Student: The target is an RNA methyltransferase from the Parcubacteria group: MIVVLHNIRSIYNVGSIFRTADALGDIEKIFLCGITPAPVNEIGAYKQAFTKTALGAEKTISWEKKKSTAVVLKNLRAQNKELEVVAVEQDRRSVPFHQFIPKSALKNIVLVLGGEIQGVPKIALDSADAIVEIPMQGKKESLNIAISFAIVSFFLKYKVIKH

The starting minibinder is: GLRAILAKMNDDDKLEFLEKQADRIVAALRRMAETGDVSKAAEVDAYDAEVNILRKEVLRRVQ

In silico complex, binder last:
């Protein structure tokens, strides 16, 4: 499974996502798109805030820093015609994650998560093969993005898709 | 709460305890994924935020 992180602001959330991805397994690569912080600074030294959260996962998980989410998704589709792009977002087109039935093997899934403020960009939502949500009740409109990643990725790997 | 429990521990024991809480959070998230029952998701999210704040505070002291 490939993960695309669009404009995530919190280095601690990205570190938590890396730690969860390492524990889950079968994460081929994480694309860090837009303002999403990378594990390293300009000179290649690991950022302390990242390492304290990811606890070594930054060294085991393959990742790439990229400018554009849309370009990353376009290139991935060009490389693999069997891709299924699944966006995690509350949208009028979304289905509750537990009702989602993926069409593809886990290796063909691209999971897209958006930043804390604006979420997944419209161009990515419009081109996604599926949009899933975590249904919420009450006044809390969204979960922390690292929590959302864990719930959806565990569902995709352990409940629905066997690799 | 968690601060009162941690107040009785040295920093190494605090980090170990908080790591166990993080494992419990992951287990709860796994159960939500397996069942589709996310009724506790907001509560777990708030607890995770508290655990992460406290872990960051302890890590600053042992830097």
């Amino acid at each position: 499974m490939i993960v695309v992180l669009h404009n995530i602001r919190s280095i601690y959330n990205v570190g938590s996502i890396f730690r969860t991805a390492d524990a889950l397994g079968d994460i081929e690569k994480i694309f860090l798109c837009g303002i999403t912080p990378a594990p390293v600074n300009e000179i290649g030294a690991y950022k302390q805030a990242f390492t304290k959260t990811a606890l070594g996962a930054e060294k085991t998980i393959s990742w790439e820093k990229k400018k554009s989410t849309a370009v990353v998704l376009k290139n991935l589709r060009a490389q693999n015609k069997e891709l299924e792009v699944v966006a995690v977002e509350q949208d009028r087109r979304s289905v509750p994650f537990h009702q989602f039935i993926p069409k593809s093997a886990l290796k063909n899934i691209v999971l897209v998560l958006g930043g804390e403020i604006q979420g997944v960009p419209k161009i990515a939502l419009d081109s996604a093969d599926a949009i899933v949500e975590i249904p919420m009740q009450g006044k809390k409109e969204s979960l922390n993005i690292a929590i959302s990643f864990a719930i959806v990725s565990f569902f995709l790997k352990y409940k629905v898709i066997k690799h | 709460g968690l601060r009162a429990i941690l107040a009785k521990m040295n920093d190494d024991d605090k980090l170990e305890f908080l790591e166990k809480q993080a494992d419990r959070i992951v287990a709860a998230l796994r159960r939500m994924a397996e069942t589709g029952d996310v009724s506790k998701a907001a509560e777990v999210d708030a607890y995770d935020a508290e655990v992460n704040i406290l872990r960051k505070e302890v890590l600053r002291r042992v830097q």

Where do they meet?

Tutor: The binder's second helix lies against target Ile147, Ala150, Ile151, Phe154 and Phe155, and the following loop reaches target Phe97. Its third helix runs from the target loop carrying Lys140 and Leu143 to target Tyr12 and Lys52. All structures and binding effects here are predictions, so experiments might disagree.

Student: Could you say whether changing the binder's glutamate 19 to methionine is favourable?

Tutor: No, it is predicted to be strongly unfavourable. Binder Glu19, in the second helix, forms a salt bridge with target Arg19. Methionine is uncharged, which may explain why the mutant has no reliable placement.

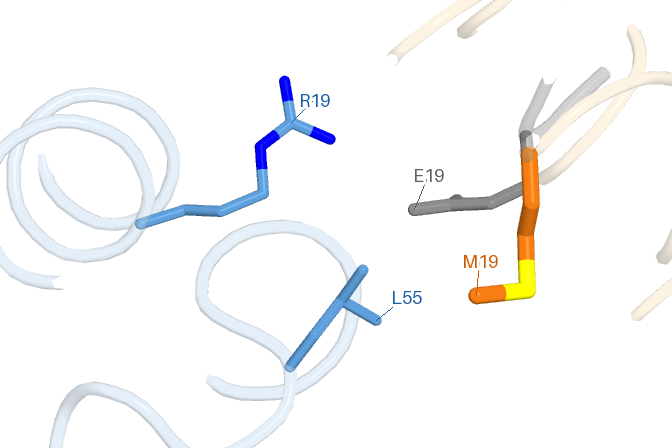
Glutamate 19 to methionine, with the old side chain gray, the new one orange, and target Arg19 and Leu55 blue. Throughout, dashed lines are the polar contacts of just the one model drawn; the text counts only contacts that most of the models share.

Student: After alanine 42 to tyrosine and aspartate 45 to alanine, how well is it predicted to bind?

Tutor: Probably far less well, with no dependable pose predicted. In the third helix, binder Ala42 touches target Lys140, while binder Asp45 salt-bridges that lysine and hydrogen-bonds to the backbone of target Asn144. Alanine can make neither bond, though tyrosine's bulk could also be responsible.

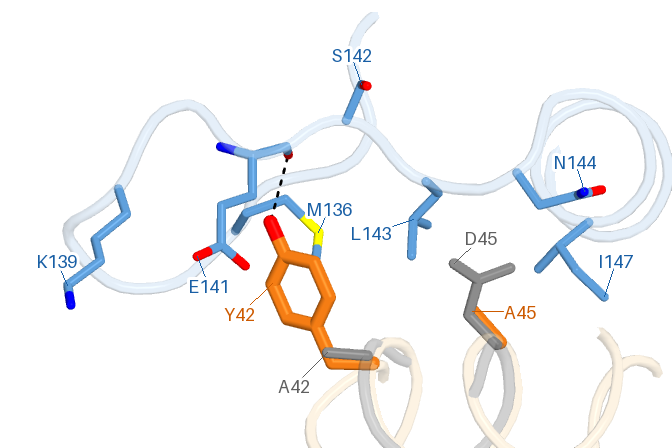
Alanine 42 to tyrosine and aspartate 45 to alanine, beside target Met136, Leu143 and Asn144.

Student: Is weaker binding predicted for glycine 36 to leucine with aspartate 45 to asparagine?

Tutor: Yes, much weaker binding is predicted, and the pose is uncertain. Asparagine keeps aspartate's size but lacks the charge for target Lys140. Binder Gly36 only grazes target Phe97 and His98, but its loop may need glycine's flexibility.

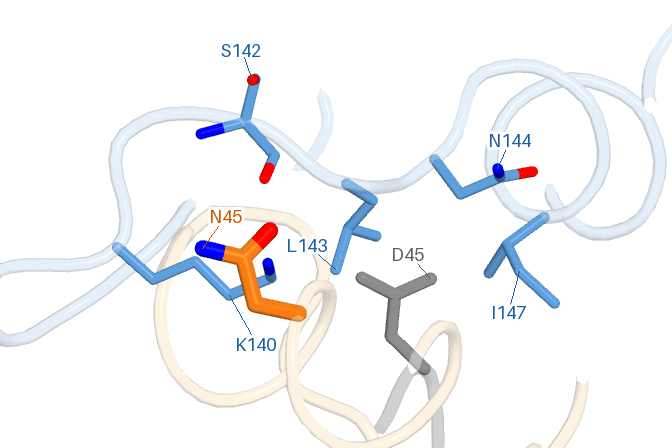
Aspartate 45 to asparagine, overlaid on the lead's pose near target Lys140 and Asn144.

Student: Is aspartate 48 to glutamate a favourable edit?

Tutor: No, the prediction is far worse. Binder Asp48, in the third helix, rests against target Ile147, and the mutant finds no convincing position. Since the charge is unchanged, the extra length may be the difficulty.

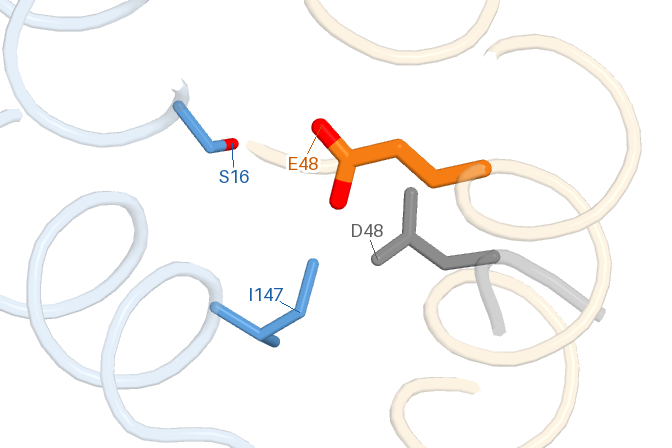
Aspartate 48 to glutamate, beside target Ser16 and Ile147.

Student: How well is it expected to bind after alanine 41 to isoleucine?

Tutor: Better, by prediction, so this becomes the current lead. Binder Ala41, in the third helix, touches target Leu143; isoleucine reaches target Ile147 too, probably filling spare hydrophobic space. Elsewhere, binder Met32 replaces binder Leu29 against target Ile151, binder Leu59 gains target Tyr12, and binder Val38 loses target Ile134 and Pro135.

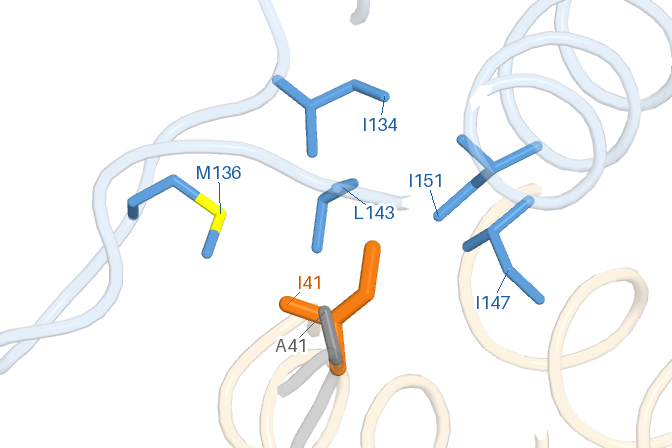
Alanine 41 to isoleucine, among target Leu143, Ile147 and Ile151.

Student: Is alanine 33 to isoleucine with aspartate 45 to phenylalanine expected to weaken binding?

Tutor: Yes, a large loss is expected, with no settled pose. Binder Ala33, in the second helix, sits against target Ile151, Phe154 and Phe155, where isoleucine may not fit. Phenylalanine also removes the salt bridge to target Lys140, so either edit could be responsible.

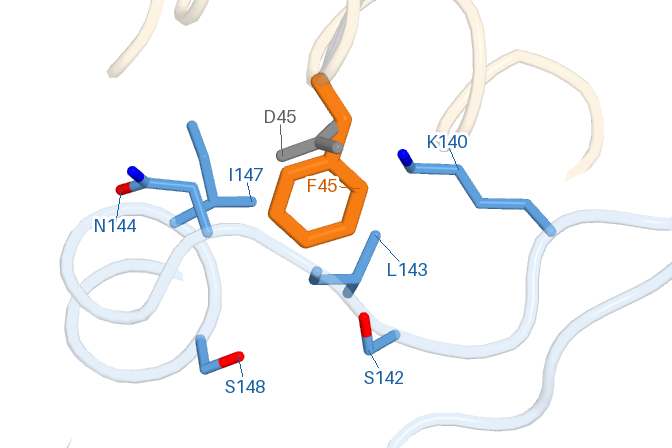
Aspartate 45 to phenylalanine, overlaid on the lead's pose near target Lys140, Leu143 and Asn144.

Student: Does arginine 55 to tyrosine favour binding?

Tutor: No, it is computed to be very unfavourable. Binder Arg55, in the third helix, only brushes target Ser16 and Thr53, yet the mutant cannot be placed reliably. Those contacts don't explain the loss.

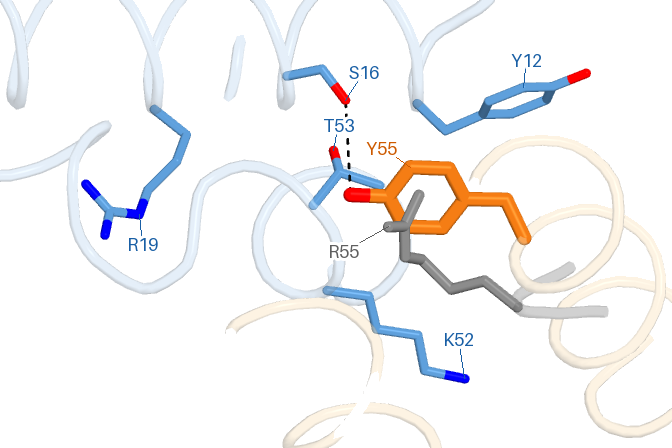
Arginine 55 to tyrosine, near target Ser16, Arg19 and Thr53.

Student: After leucine 15 to isoleucine, how does binding compare?

Tutor: It is predicted to be weaker. Neither side chain at this second-helix position keeps a consistent contact with the target. Isoleucine branches near the backbone and suits helices less well, so the effect may be indirect.

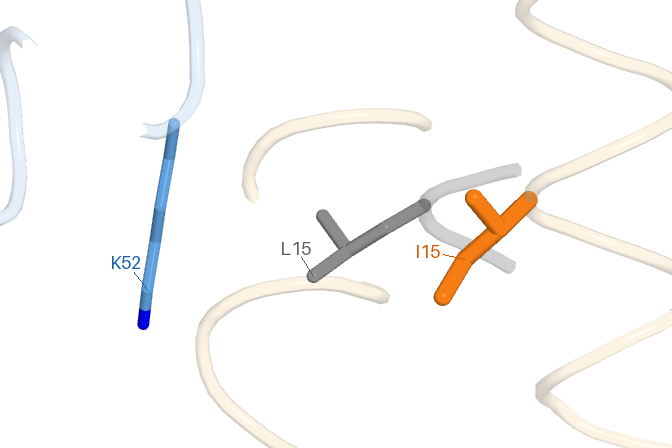
Leucine 15 to isoleucine, with target Lys52.

Student: Should one anticipate a loss from alanine 33 to proline with glutamate 34 to alanine?

Tutor: Yes, a severe loss is predicted, leaving the pose unresolved. Proline lacks the backbone hydrogen that helices use and could distort the turn where binder Ala33 meets target Phe154 and Phe155. Binder Glu34 has no persistent target contact here, but its replacement may contribute.

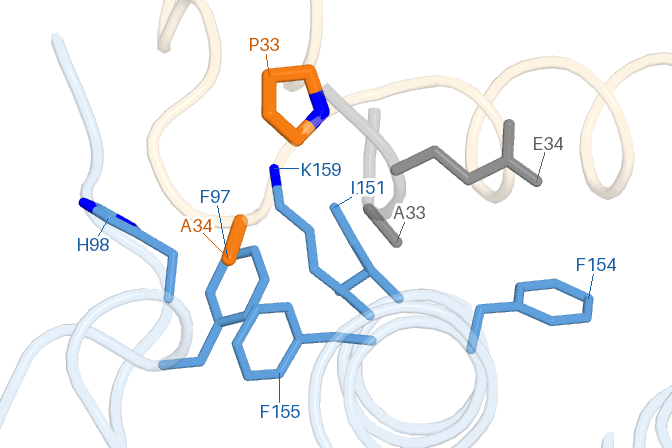
Alanine 33 to proline and glutamate 34 to alanine, overlaid on the lead's pose near target Phe154, Phe155 and Lys159.

Student: Is aspartate 45 to valine with lysine 56 to methionine favourable?

Tutor: No, it is modelled as far worse, without a trustworthy pose. Valine cannot reproduce the polar bonds to target Lys140 and Asn144. Binder Lys56, further along the third helix, lies against target Tyr12, and its charge may suit that aromatic ring.

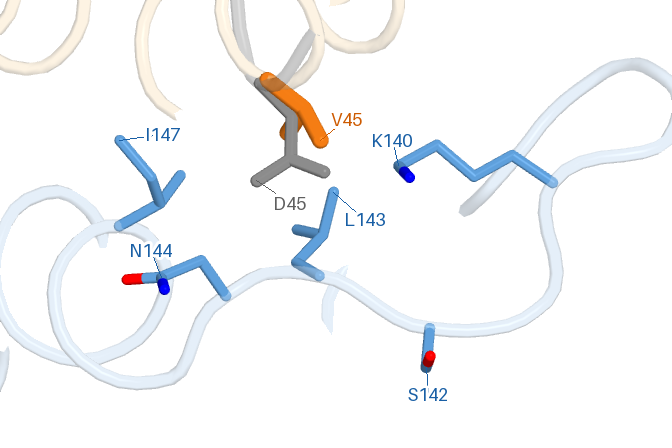
Aspartate 45 to valine, overlaid on the lead's pose near target Lys140 and Asn144.

Student: How does it bind after aspartate 23 to isoleucine and alanine 42 to aspartate?

Tutor: Much less well, the predictions suggest, and its placement is unclear. In the current lead, binder Asp23 skims target Arg19, and binder Ala42 skims target Lys140. Losing a negative charge near the arginine, or crowding one against the loop, could each be costly.

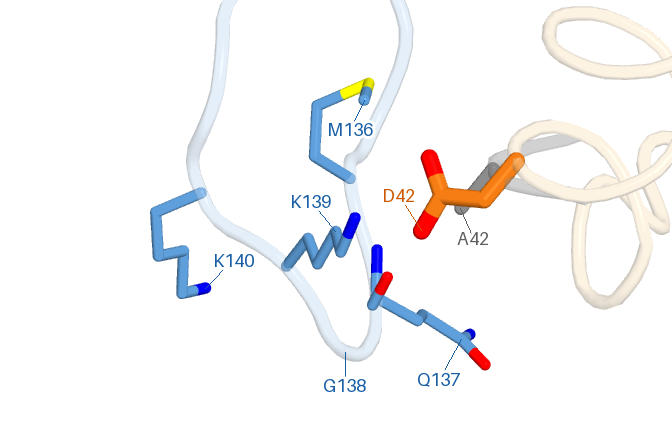
Alanine 42 to aspartate, beside target Met136, Lys139 and Lys140.

Student: Is the mutant with leucine 29 to methionine and isoleucine 41 to tryptophan expected to bind less well?

Tutor: Yes, far weaker binding is predicted, with no clear docking position. Binder Leu29, in the second helix, contacts target Ile147 and Ala150, and binder Ile41 shares that target isoleucine. Tryptophan may overfill the space, although methionine's effect cannot be separated.

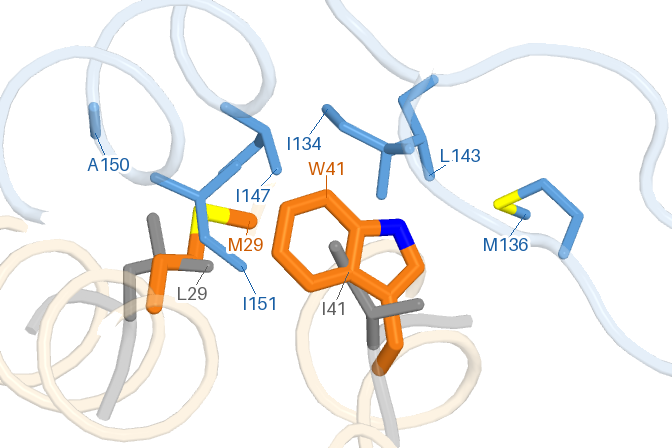
Leucine 29 to methionine and isoleucine 41 to tryptophan, overlaid on the lead's pose near target Leu143, Ile147 and Ala150.

Student: Could you say whether isoleucine 41 to alanine with asparagine 52 to aspartate helps?

Tutor: No, it is predicted to hurt greatly, and no firm pose emerges. Alanine gives up isoleucine's reach to target Ile147. Binder Asn52, also in the third helix, has no stable target contact, but a new charge there might add to the damage.

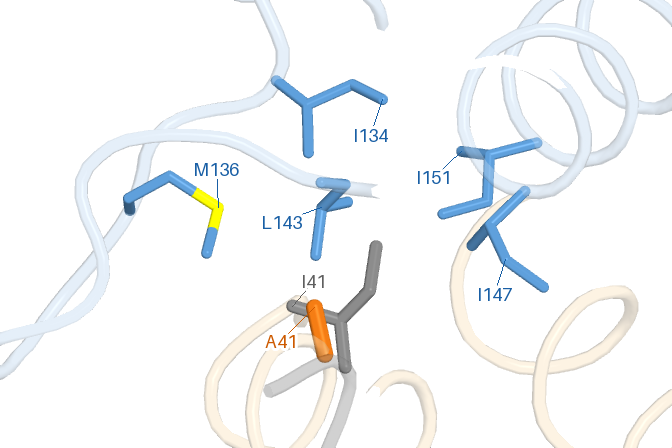
Isoleucine 41 to alanine, among target Leu143, Ile147 and Ile151.

Student: After aspartate 23 to tyrosine and arginine 55 to glutamine, how does it fare?

Tutor: Far worse in the predictions, with doubtful placement. Binder Asp23 lightly touches target Arg19, as binder Arg55 does target Ser16 and Thr53. Both edits remove charges, but such faint contacts leave the cause open.

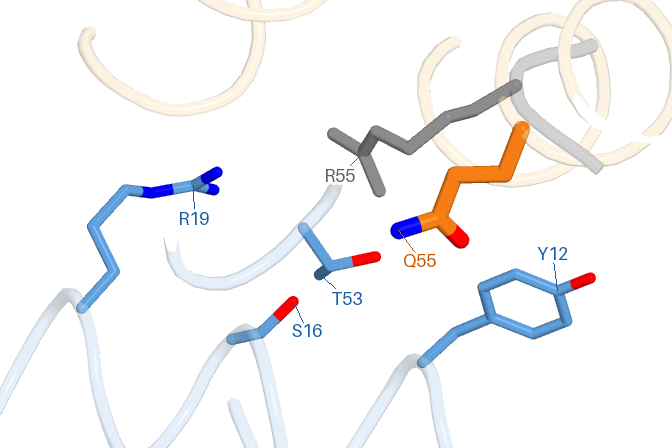
Arginine 55 to glutamine, overlaid on the lead's pose near target Ser16, Arg19 and Thr53.

Student: Is weaker binding predicted with leucine 29 to tyrosine?

Tutor: Yes, the computed binding is much weaker. Leucine fits against target Ile147 and Ala150, whereas the mutant has no credible pose. A large ring tipped with a hydroxyl probably suits this snug, nonpolar spot poorly.

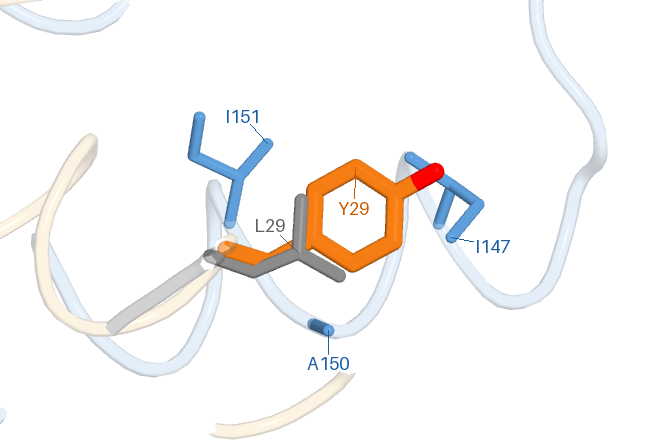
Leucine 29 to tyrosine, overlaid on the lead's pose near target Ile147, Ala150 and Ile151.

Student: Is valine 26 to leucine with valine 38 to leucine favourable?

Tutor: Yes, it is predicted to be favourable, and both edits join the current lead. In the second helix, binder Leu26 keeps valine's contact with target Phe154 and adds target Thr20. In the loop, binder Leu38 keeps target Phe97 and adds target Pro135 and Ile151. Binder Leu29 trades target Ala150 for target Ile151 and Phe154, while binder Met32 and Ala33 lose target Ile151. Longer hydrophobic reach plausibly helps, though neither edit can take sole credit.

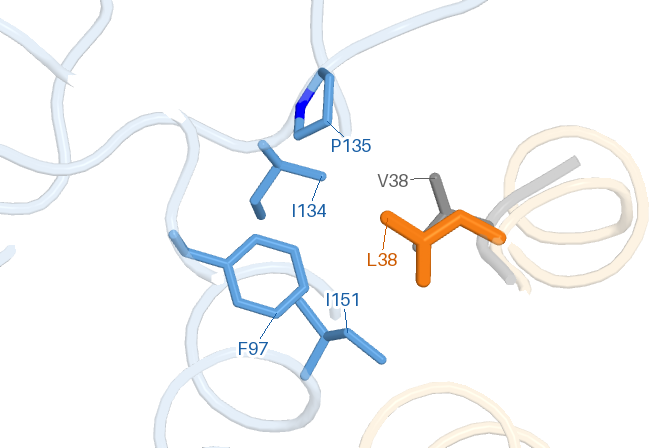
Valine 38 to leucine, among target Phe97, Ile134, Pro135 and Ile151.

Student: After alanine 33 to glycine and lysine 56 to arginine, how well does it bind?

Tutor: Probably better, according to the predictions, so both edits are kept. Binder Arg56 stays against target Tyr12, where its flat, charged group may suit the ring. Binder Gly33 gives up alanine's packing against target Phe154 and Phe155, leaving only glancing contacts. Meanwhile, binder Leu29 trades target Phe154 for Ala150, and binder Met32 regains target Ile151. Binder Arg30 loses target Tyr158, and binder Glu34 loses a backbone hydrogen bond with target Lys159. Glycine may let the helix resettle, but either edit could supply the gain.

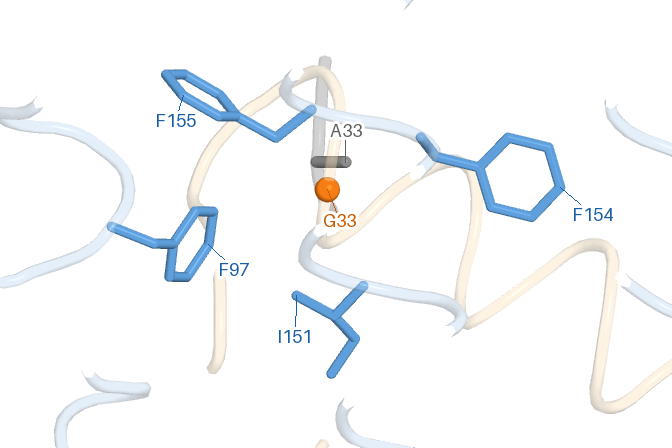
Alanine 33 to glycine, near target Phe97, Ile151, Phe154 and Phe155.

Student: Which design is best overall?

Tutor: That mutant, with a confidently modelled interface and far better predicted binding than the start. It carries Leu26, Gly33, Leu38, Ile41 and Arg56: GLRAILAKMNDDDKLEFLEKQADRILAALRRMGETGDLSKIAEVDAYDAEVNILRREVLRRVQ

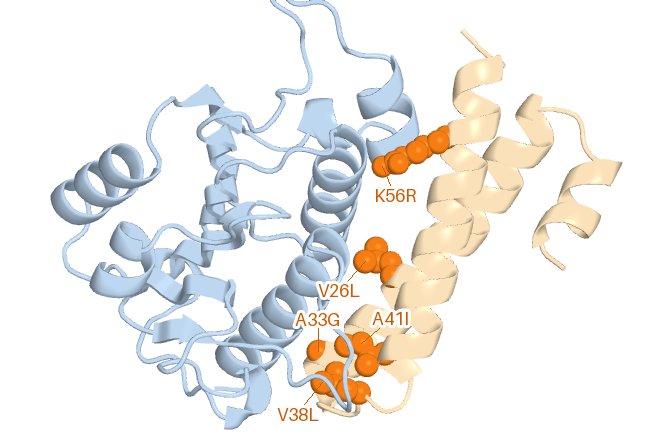
The final complex, with the target pale blue, the binder pale orange and side chains that differ from the start as orange spheres.

Student: What does this target want from a binder?

Tutor: The predictions favour a closely fitted aliphatic centre: binder Leu26, Leu29, Met32, Leu38 and Ile41 covering target Phe97, Leu143, Ile147, Ile151 and Phe154. Around it, they favour acidic side chains, with binder Glu19 and Asp23 facing target Arg19, and binder Asp45 facing target Lys140. Every mutant lacking Asp45 fares much worse, though each carries another edit. Binder Gly33 and Arg56 are favoured as a pair, with the arginine against target Tyr12.

On the binder, the predictions argue against methionine at 19, tyrosine at 29 or 55, and even the conservative glutamate at 48 or isoleucine at 15. Tryptophan at 41 and isoleucine or proline at 33 also look risky, on the weaker evidence of paired edits.